The target is a type II toxin-antitoxin system HicB family antitoxin.

Target sequence: MKKYKIYFRINEYLMINNYEEIKGDLDSRVIAGKDEDDAISKLRKSLERYMKGTETRTYDLEIGSVEER

Starting nanobody (VHH), numbered sequentially along the chain: QVKLQESGGGLVQPGGSLRLSCASSVPVFRFHSMGWYRQAPGKQRELVAGINNGGRTRYADSVKGRFTISRDDAKNTVFLQMNSLTTEDTAVYYCNAELFYGFEAYNYWGQGTQVTVSS

Predicted starting complex, target first:
């Protein structure tokens, strides 16, 4: 297993009236993985509880730079 | 310097189709996020469709099922296929690309292309 520092952002999308995009703050986590894709997949899974949508709100995870540690 | 150039806009009748292109001066796979935004006169710029570097797509509810975003890495181009157009789709359409490394975000915008849907 290798360690990866993954920079990411969670954006919010509001469906009321006009489709509104709210960009989240840039954040990072260190995740252990077999490779970069494995670490990103684990990160995505770990963030699911914070990305649960409603009828009027959805979320999307944007992956930025990834650094091997 | 990153440059984005939109093309494919124009005048079309309701029910018609257009395909917008956004050509990039650098390989599009380098961007972590790309998208199409539009702005009608007197309105705020709004997201139409987005695609991230993992290939995930997203669409405004008003265009779902009618518009398709795609990315062609070999052509360094992002496309927006627009079908079943209505007068409410009339706007200037802008291509956007974003890079973020560490805690720094870099946004690039095209100059826009006019789409007019008129009977």
């Amino acid at each position: 297993m290798k360690k990866y520092k993954i920079y990411f952002r969670i954006n919010e999308y509001l469906m009321i009236n006009n489709y509104e995009e709210i960009k989240g703050d840039l954040d990072s986590r260190v995740i252990a993985g077999k490779d970069e894709d494995d670490a990103i997949s684990k990160l995505r899974k770990s963030l699911e509880r914070y990305m649960k949508g409603t009828e009027t709100r959805t979320y999307d995870l944007e992956i930025g730079s990834v650094e091997e540690r | 310097q990153v440059k984005l150039q939109e093309s494919g806009g124009g005048l079309v009748q309701p029910g018609g189709s257009l395909r917008l292109s956004c050509a990039s001066s650098v390989p599009v796979f380098r961007f972590h996020s790309m998208g199409w935004y539009r702005q009608a006169p007197g309105k705020q710029r709004e997201l139409v469709a987005g695609i991230n570097n993992g290939g995930r797509t997203r669409y405004a509810d008003s265009v779902k099922g009618r518009f398709t975003i795609s990315r062609d890495d070999a052509k360094n181009t992002v496309f927006l296929q627009m079908n079943s157009l209505t007068t409410e789709d009339t706007a200037v359409y802008y291509c956007n690309a974003e890079l973020f490394y560490g805690f720094e975000a870099y946004n690039y915008w095209g100059q826009g292309t006019q789409v007019t849907v008129s009977s």

All structures and effects described here are computed predictions, not measurements.

## Variant 1: Y101D

In the starting design, which serves as the first reference, CDR3 residue Tyr101 rests against target Ser65. With Y101D, the nanobody is expected to be a much weaker binder. No reliable binding geometry emerges, so the new contacts are unknown. The cost may come from losing the ring, adding a negative charge, or both.

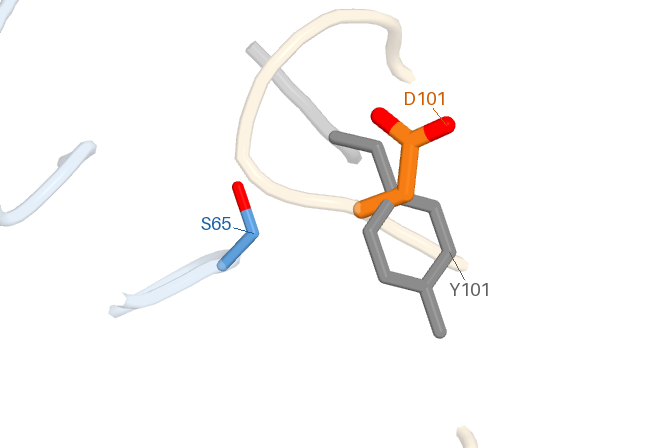
Y101D overlaid on the reference pose near target Ser65, with the old side chain gray, the new one orange and the target blue. Dashes in these pictures mark polar contacts in a single prediction; the text follows the consensus of the predictions, so the two can differ.

## Variant 2: F103D

F103D replaces a CDR3 ring that lies against target Tyr7, Leu26, Asp27 and Ser28. The variant underperforms the reference by a wide margin in silico and cannot be placed with confidence. Aspartate probably covers Tyr7 and Leu26 poorly, and it may be repelled by Asp27.

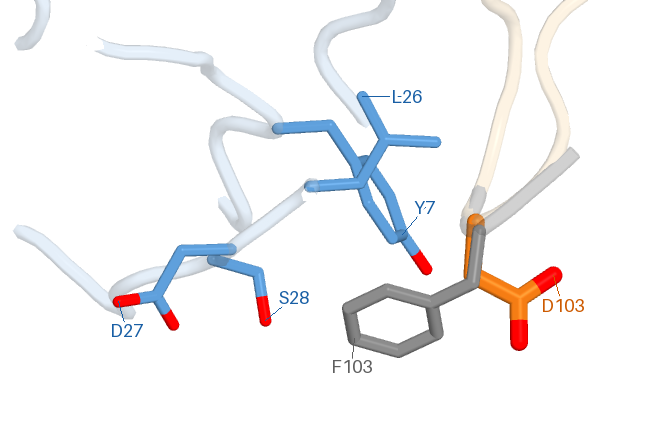
F103D with target Tyr7, Leu26, Asp27 and Ser28.

## Variant 3: Y59T+F103S

Y59T+F103S removes the same ring and also changes CDR2 Tyr59, which only grazes target Tyr19. A much weaker binder is expected, and its position on the target is uncertain. Loss of the more extensive Phe103 contacts is the likelier cause, although the two mutations are not separated.

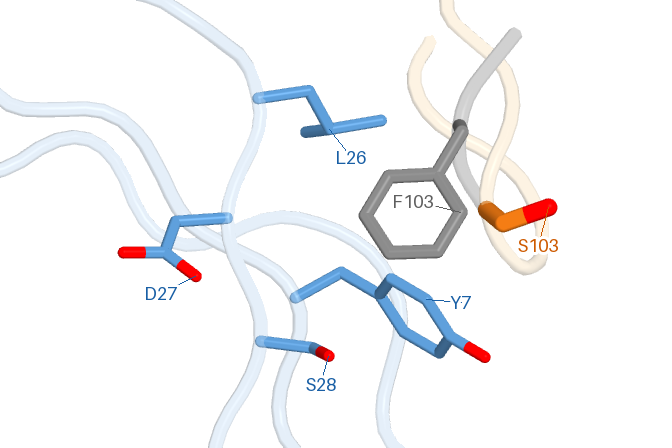
F103S with target Tyr7, Leu26, Asp27 and Ser28.

## Variant 4: R58G

Arg58 in CDR2 leans on target Tyr13 and donates a hydrogen bond to target Tyr19. R58G, which removes the side chain, underperforms in silico and yields no dependable pose. Glycine presumably gives up both interactions and may also make this stretch of backbone more flexible.

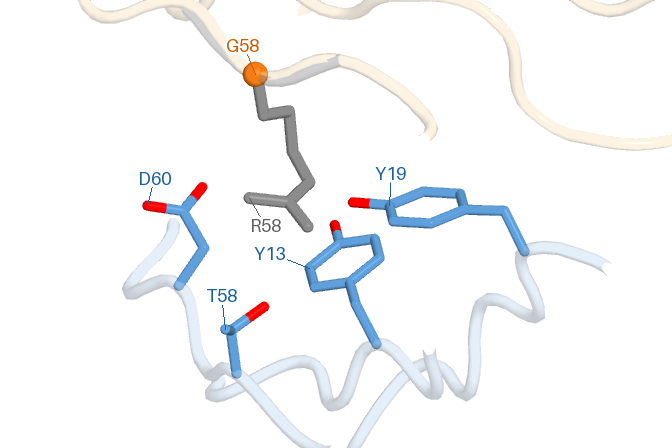
R58G overlaid on the reference pose, with target Tyr13, Tyr19, Thr58 and Asp60.

## Variant 5: Y59L+Y101N

Y59L+Y101N replaces two binder tyrosines, the first brushing target Tyr19 and the second contacting target Ser65. This variant is expected to be a far weaker binder than the reference, and its contacts cannot be assigned. Neither mutation is isolated, but the result is compatible with a small polar residue being a poor substitute for Tyr101 even when uncharged.

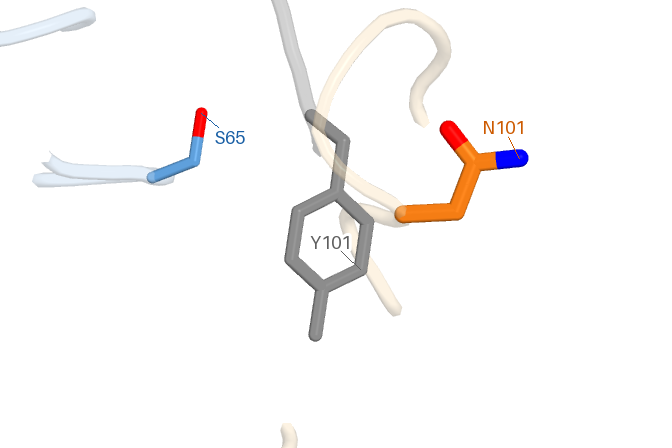
Y101N superimposed on the reference pose beside target Ser65.

## Variant 6: Y101K

Y101K puts a long, positively charged side chain in place of the ring next to target Ser65. In silico it underperforms the reference, though less severely than Y101D, and again no clear pose emerges. Lysine's hydrocarbon stem may replace some of the ring's surface, or its charge may be better tolerated than that of aspartate.

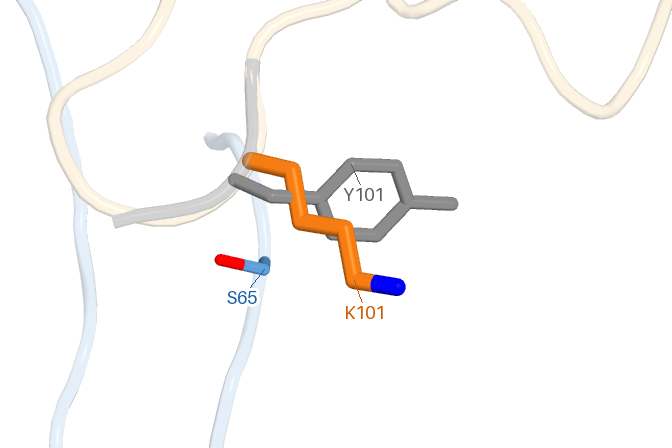
Y101K beside target Ser65.

## Variant 7: F100E

Phe100 in CDR3 nestles among target Phe8, Leu26, Glu62, Ile63 and Gly64, and its backbone hydrogen-bonds to that of target Ser65. The F100E variant is expected to be a much weaker binder. Its placement is unresolved, but a carboxylate is probably ill suited to a largely nonpolar site bordered by the negative charge of Glu62.

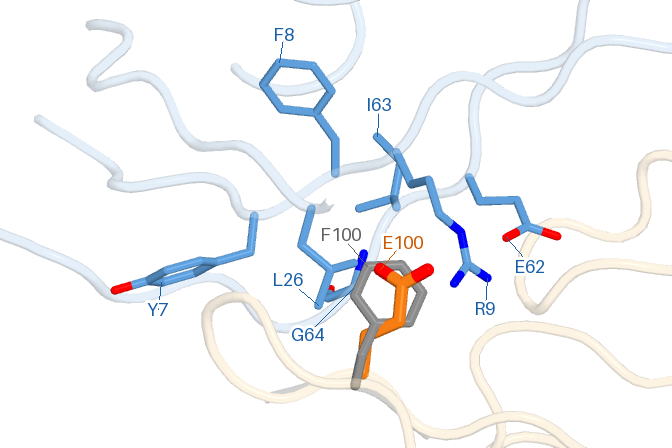
F100E overlaid on the reference pose, with target residues including Phe8, Leu26, Glu62 and Ile63.

## Variant 8: E98L

E98L removes a CDR3 carboxylate that forms salt bridges with target Arg9 and Lys23 while lying near target Glu62. The variant underperforms heavily in silico, with no trustworthy model of the complex. Pairing with the two basic residues apparently matters more than any repulsion from Glu62.

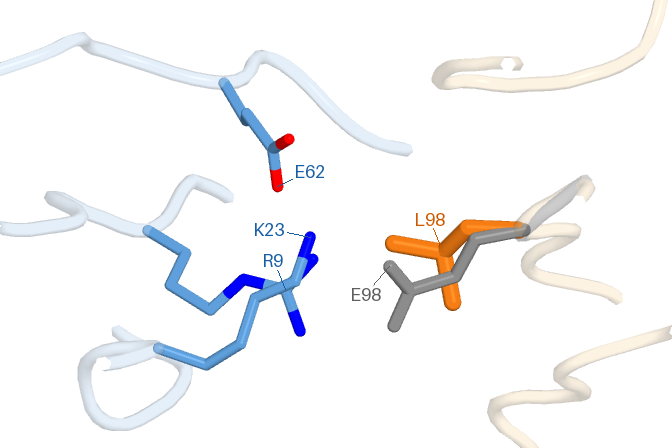
E98L superimposed on the reference pose, with target Arg9, Lys23 and Glu62.

## Variant 9: R56Y+F100Y

R56Y+F100Y replaces CDR2 Arg56, which touches the like-charged target Arg44, and adds a hydroxyl to the ring beside target Phe8, Leu26 and Ile63. The result is expected to be a far weaker binder, and no pose is well supported. The hydroxyl may be hard to accommodate among nonpolar neighbors, or the arginine may be useful despite its charge. The pair cannot distinguish these explanations.

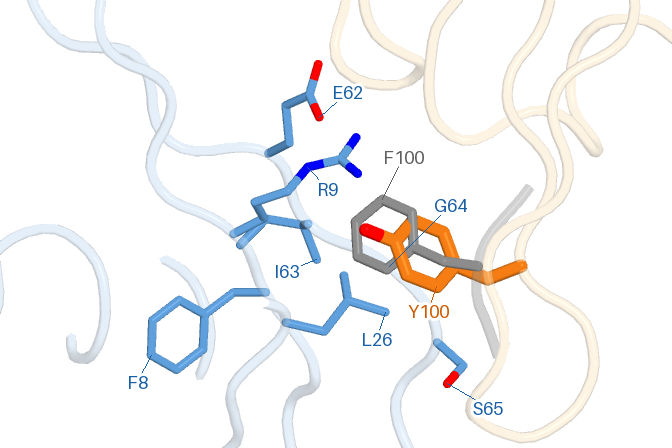
F100Y overlaid on the reference pose, with target Phe8, Arg9, Leu26 and Glu62 through Ser65.

## Variant 10: F100L

F100L substitutes a smaller, branched hydrophobic side chain for the ring that contacts target Phe8, Leu26 and Glu62 through Gly64. It outperforms the starting design in silico and becomes the reference.

Leu100 keeps target Leu26 and Gly64 as neighbors and gains Arg9. The other contacts of Phe100, including its backbone hydrogen bond, are no longer seen, and binder Arg56 stops touching target Arg44. Leucine may fit the site more comfortably while keeping it nonpolar, though the contacts alone do not explain the gain.

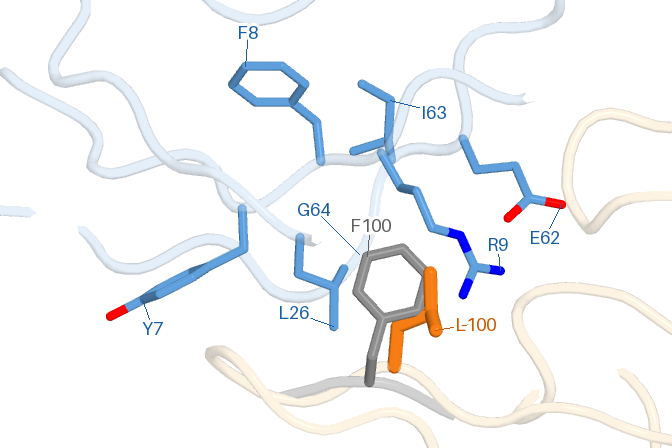
F100L with target Tyr7, Phe8, Arg9, Leu26 and Glu62 through Gly64.

## Variant 11: H32N

His32 in CDR1 sits against target Gly64. Added to the F100L reference, H32N is expected to give a weaker binder.

Asn32 hydrogen-bonds to target Glu62. Binder Asn52 and Asn53 gain hydrogen bonds to target Asp60 and the Ile63 backbone, respectively, and binder Asp61 meets target Asn18. Meanwhile, target Glu21 loses its hydrogen bond with framework Tyr37 and its contact with framework Leu47. In this background the new interactions seem not to repay those lost, a reminder that added hydrogen bonds need not improve a design.

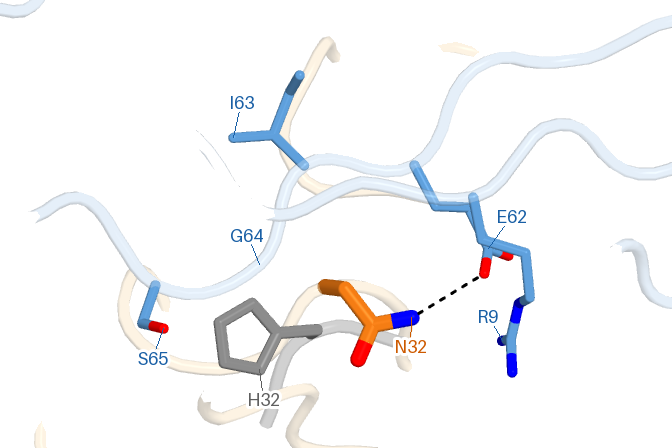
H32N with target Arg9 and Glu62 through Ser65.

## Variant 12: G102S

G102S adds a side chain to CDR3 Gly102, whose backbone forms a hydrogen bond with target Ser65. In silico the variant greatly underperforms, and its binding mode is undetermined. The loop may need a backbone conformation or a close approach that only glycine readily allows.

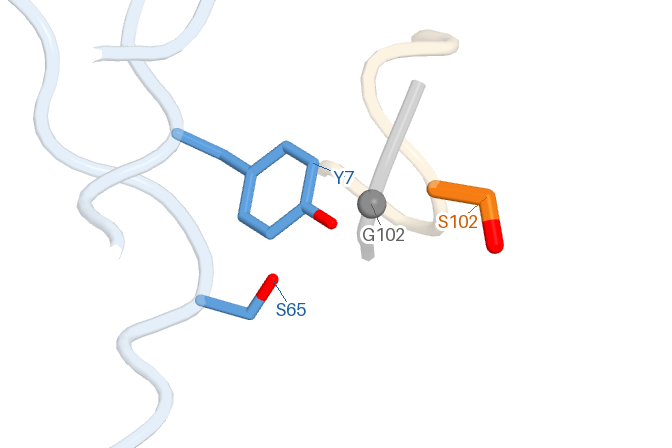
G102S overlaid on the reference pose, with target Tyr7 and Ser65.

## Variant 13: L100R

L100R introduces a positive charge where leucine touches target Arg9, Leu26 and Gly64. A much weaker binder is expected, with no credible pose. Repulsion from Arg9 may contribute. Together with F100E, the result suggests that this site wants a nonpolar side chain and tolerates neither charge.

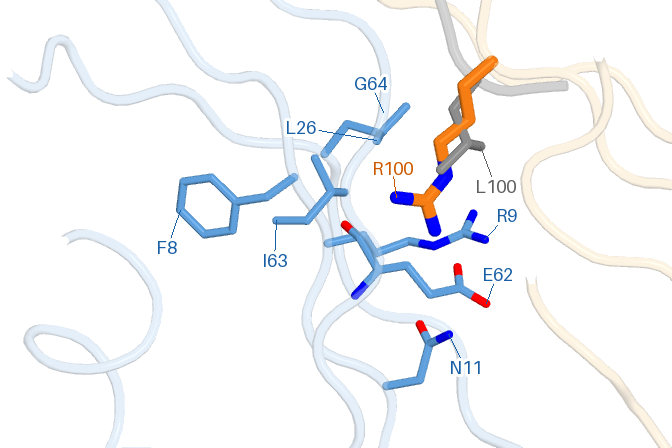
L100R superimposed on the reference pose, with target residues including Arg9, Leu26, Glu62 and Gly64.

## Variant 14: G102Y+E104R

G102Y+E104R enlarges the glycine bonded to target Ser65 and reverses the charge of CDR3 Glu104, which makes only glancing contact with target Leu26. The pair underperforms severely in silico and leaves the interface undefined. Since even serine is poorly tolerated at position 102, tyrosine could account for the loss, but the effect of E104R is unknown.

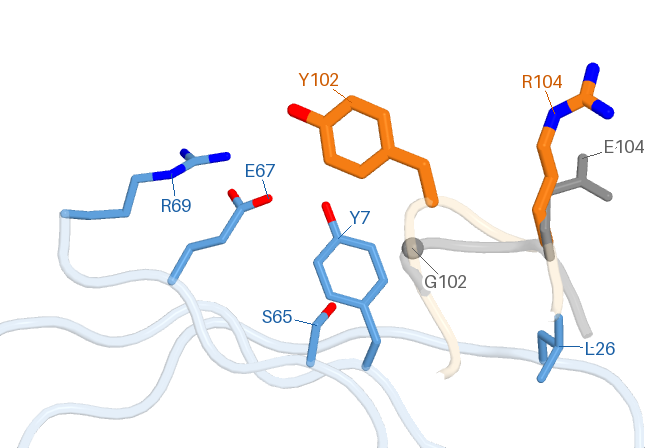
G102Y+E104R with target Tyr7, Leu26, Ser65, Glu67 and Arg69.

## Variant 15: F103Y

F103Y adds a hydroxyl to the ring lying on target Tyr7, Leu26, Asp27 and Ser28. This variant is expected to be a stronger binder, and the reference now carries F100L+F103Y. Tyr103 retains all of those neighbors and forms a hydrogen bond with Ser28. The benefit probably comes from gaining a polar interaction without sacrificing aromatic packing.

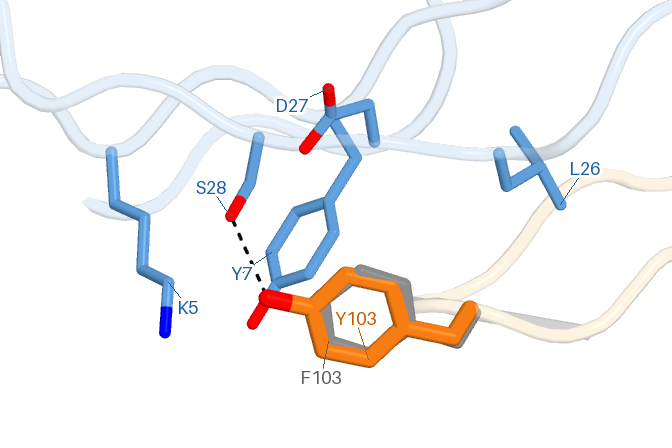
F103Y with target Lys5, Tyr7, Leu26, Asp27 and Ser28.

## Variant 16: Y103G

Y103G removes the side chain that now covers target Tyr7 and Leu26 through Ser28 and bonds to the serine. The variant underperforms the new reference by a large margin in silico and cannot be positioned reliably. In line with the aspartate and serine variants, this points to the ring as an anchor of the interface.

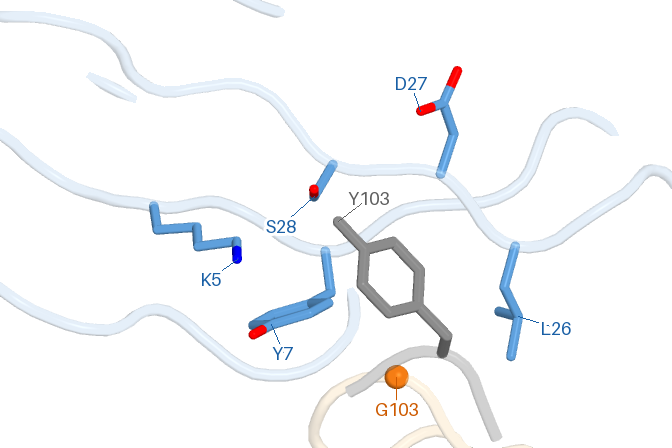
Y103G with target Lys5, Tyr7, Leu26, Asp27 and Ser28.

## Variant 17: Y101P

In the current reference, binder Tyr101 only skims target Ser65. Y101P is expected to produce a far weaker binder, for which no convincing pose is found. So slight a contact hardly explains the loss. Proline restricts the backbone and lacks an amide hydrogen, so it may distort the loop that presents Leu100, Gly102 and Tyr103. The other replacements at position 101 suggest that tyrosine itself also helps support this loop.

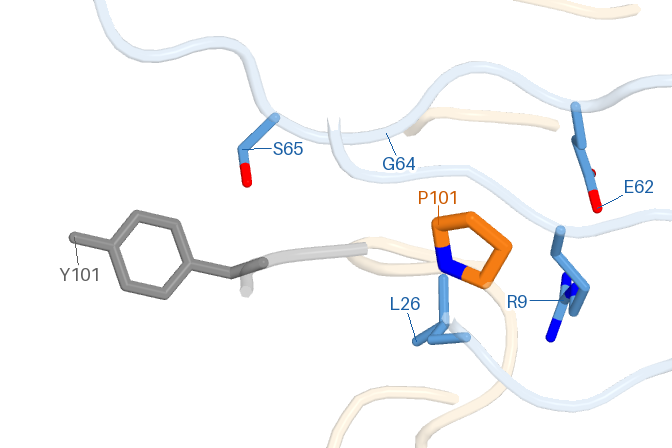
Y101P overlaid on the reference pose, with target Arg9, Leu26, Glu62, Gly64 and Ser65.

## Variant 18: H32L

H32L exchanges the histidine against target Gly64 for a purely hydrophobic residue. In silico, it underperforms by a wide margin.

The nanobody shifts, and Leu32 lies against target Glu62. Binder Asn52 hydrogen-bonds to target Asp60, while binder Arg56 and Arg58 reach target Tyr13 and Glu21, respectively. Framework Tyr37 loses its bond to target Glu21, and framework Leu47 leaves target Tyr19 and Glu21. One plausible cost is that leucine shields a carboxylate from water without offering it a hydrogen bond.

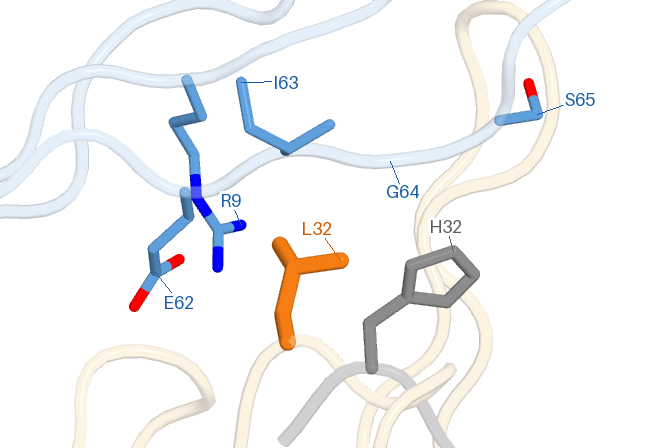
H32L with target Arg9 and Glu62 through Ser65.

## Variant 19: H32N+T57I

H32N+T57I again replaces the histidine on target Gly64 and also changes CDR2 Thr57, which has no persistent target contact. The combination outperforms the reference in silico, and both mutations are kept.

The pose shifts, with Asn32 hydrogen-bonding to the backbone of target Ile63. Binder Asn52 bonds to target Asp60, and binder Arg56 rests on target Tyr13 and bonds to target Thr58. Framework Tyr37 and Leu47 lose their contacts with target Glu21, and Leu47 also leaves target Tyr19.

Ile57 makes no lasting contact either, so any contribution is probably indirect, perhaps through the shape of CDR2. H32N alone underperformed in silico, but that was before F103Y was adopted, and T57I is never tested alone. The gain therefore cannot be assigned to either mutation.

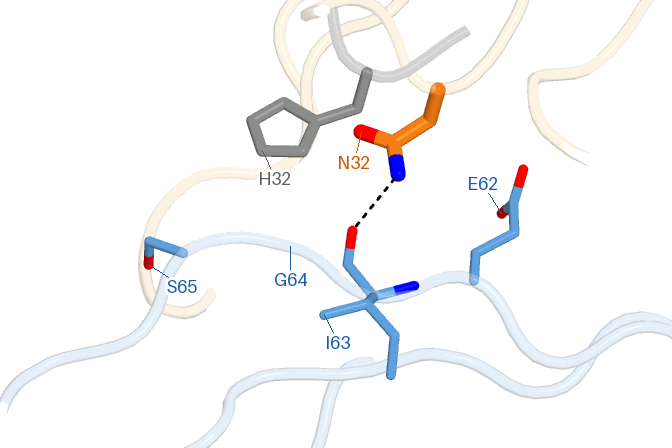
H32N with target Glu62, Ile63, Gly64 and Ser65.

## Final design and preferences of the target

The best design is variant 19, which carries H32N+T57I+F100L+F103Y. It is expected to be a much stronger binder than the starting nanobody, and its interface is predicted with confidence.

Final sequence: QVKLQESGGGLVQPGGSLRLSCASSVPVFRFNSMGWYRQAPGKQRELVAGINNGGRIRYADSVKGRFTISRDDAKNTVFLQMNSLTTEDTAVYYCNAELLYGYEAYNYWGQGTQVTVSS

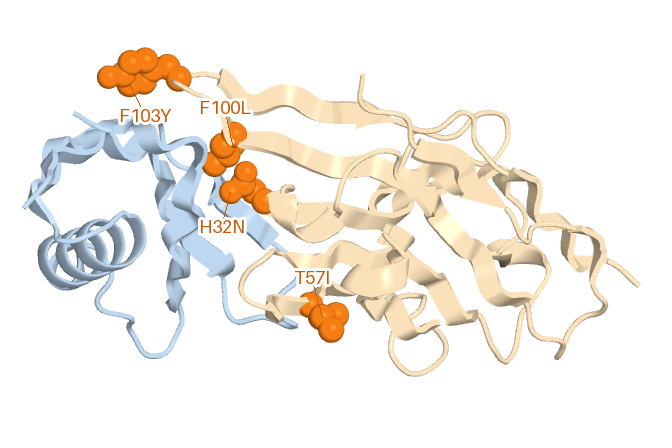
The final complex, with the target pale blue, the binder pale orange and the side chains that differ from the start as orange spheres.

The predictions favor an interface built on CDR3. Binder position 98 needs an acidic side chain to pair with target Arg9 and Lys23. Position 100 prefers a nonpolar one, with leucine ahead of phenylalanine; in the final complex it lies against target Arg9, Leu26 and Glu62. Tyr101 and Gly102 are best retained beside target Ser65. Position 103 calls for an aromatic ring over target Tyr7 and Leu26, preferably tyrosine, which also bonds to target Ser28.

CDR1 and CDR2 supply mostly polar support. Binder Arg56 and Arg58 both rest on target Tyr13 and form salt bridges with target Asp60 and Glu21, respectively, while binder Asn52 also bonds to Asp60. Asparagine at binder position 32 engages the target backbone, but is favored only in the design that also has Ile57 and Tyr103. The initial framework contacts appear dispensable in that setting.

The predictions disfavor a charge at position 100, leucine at 32 or 98, loss of the rings at 101 and 103, a side chain at 102, and glycine in place of Arg58.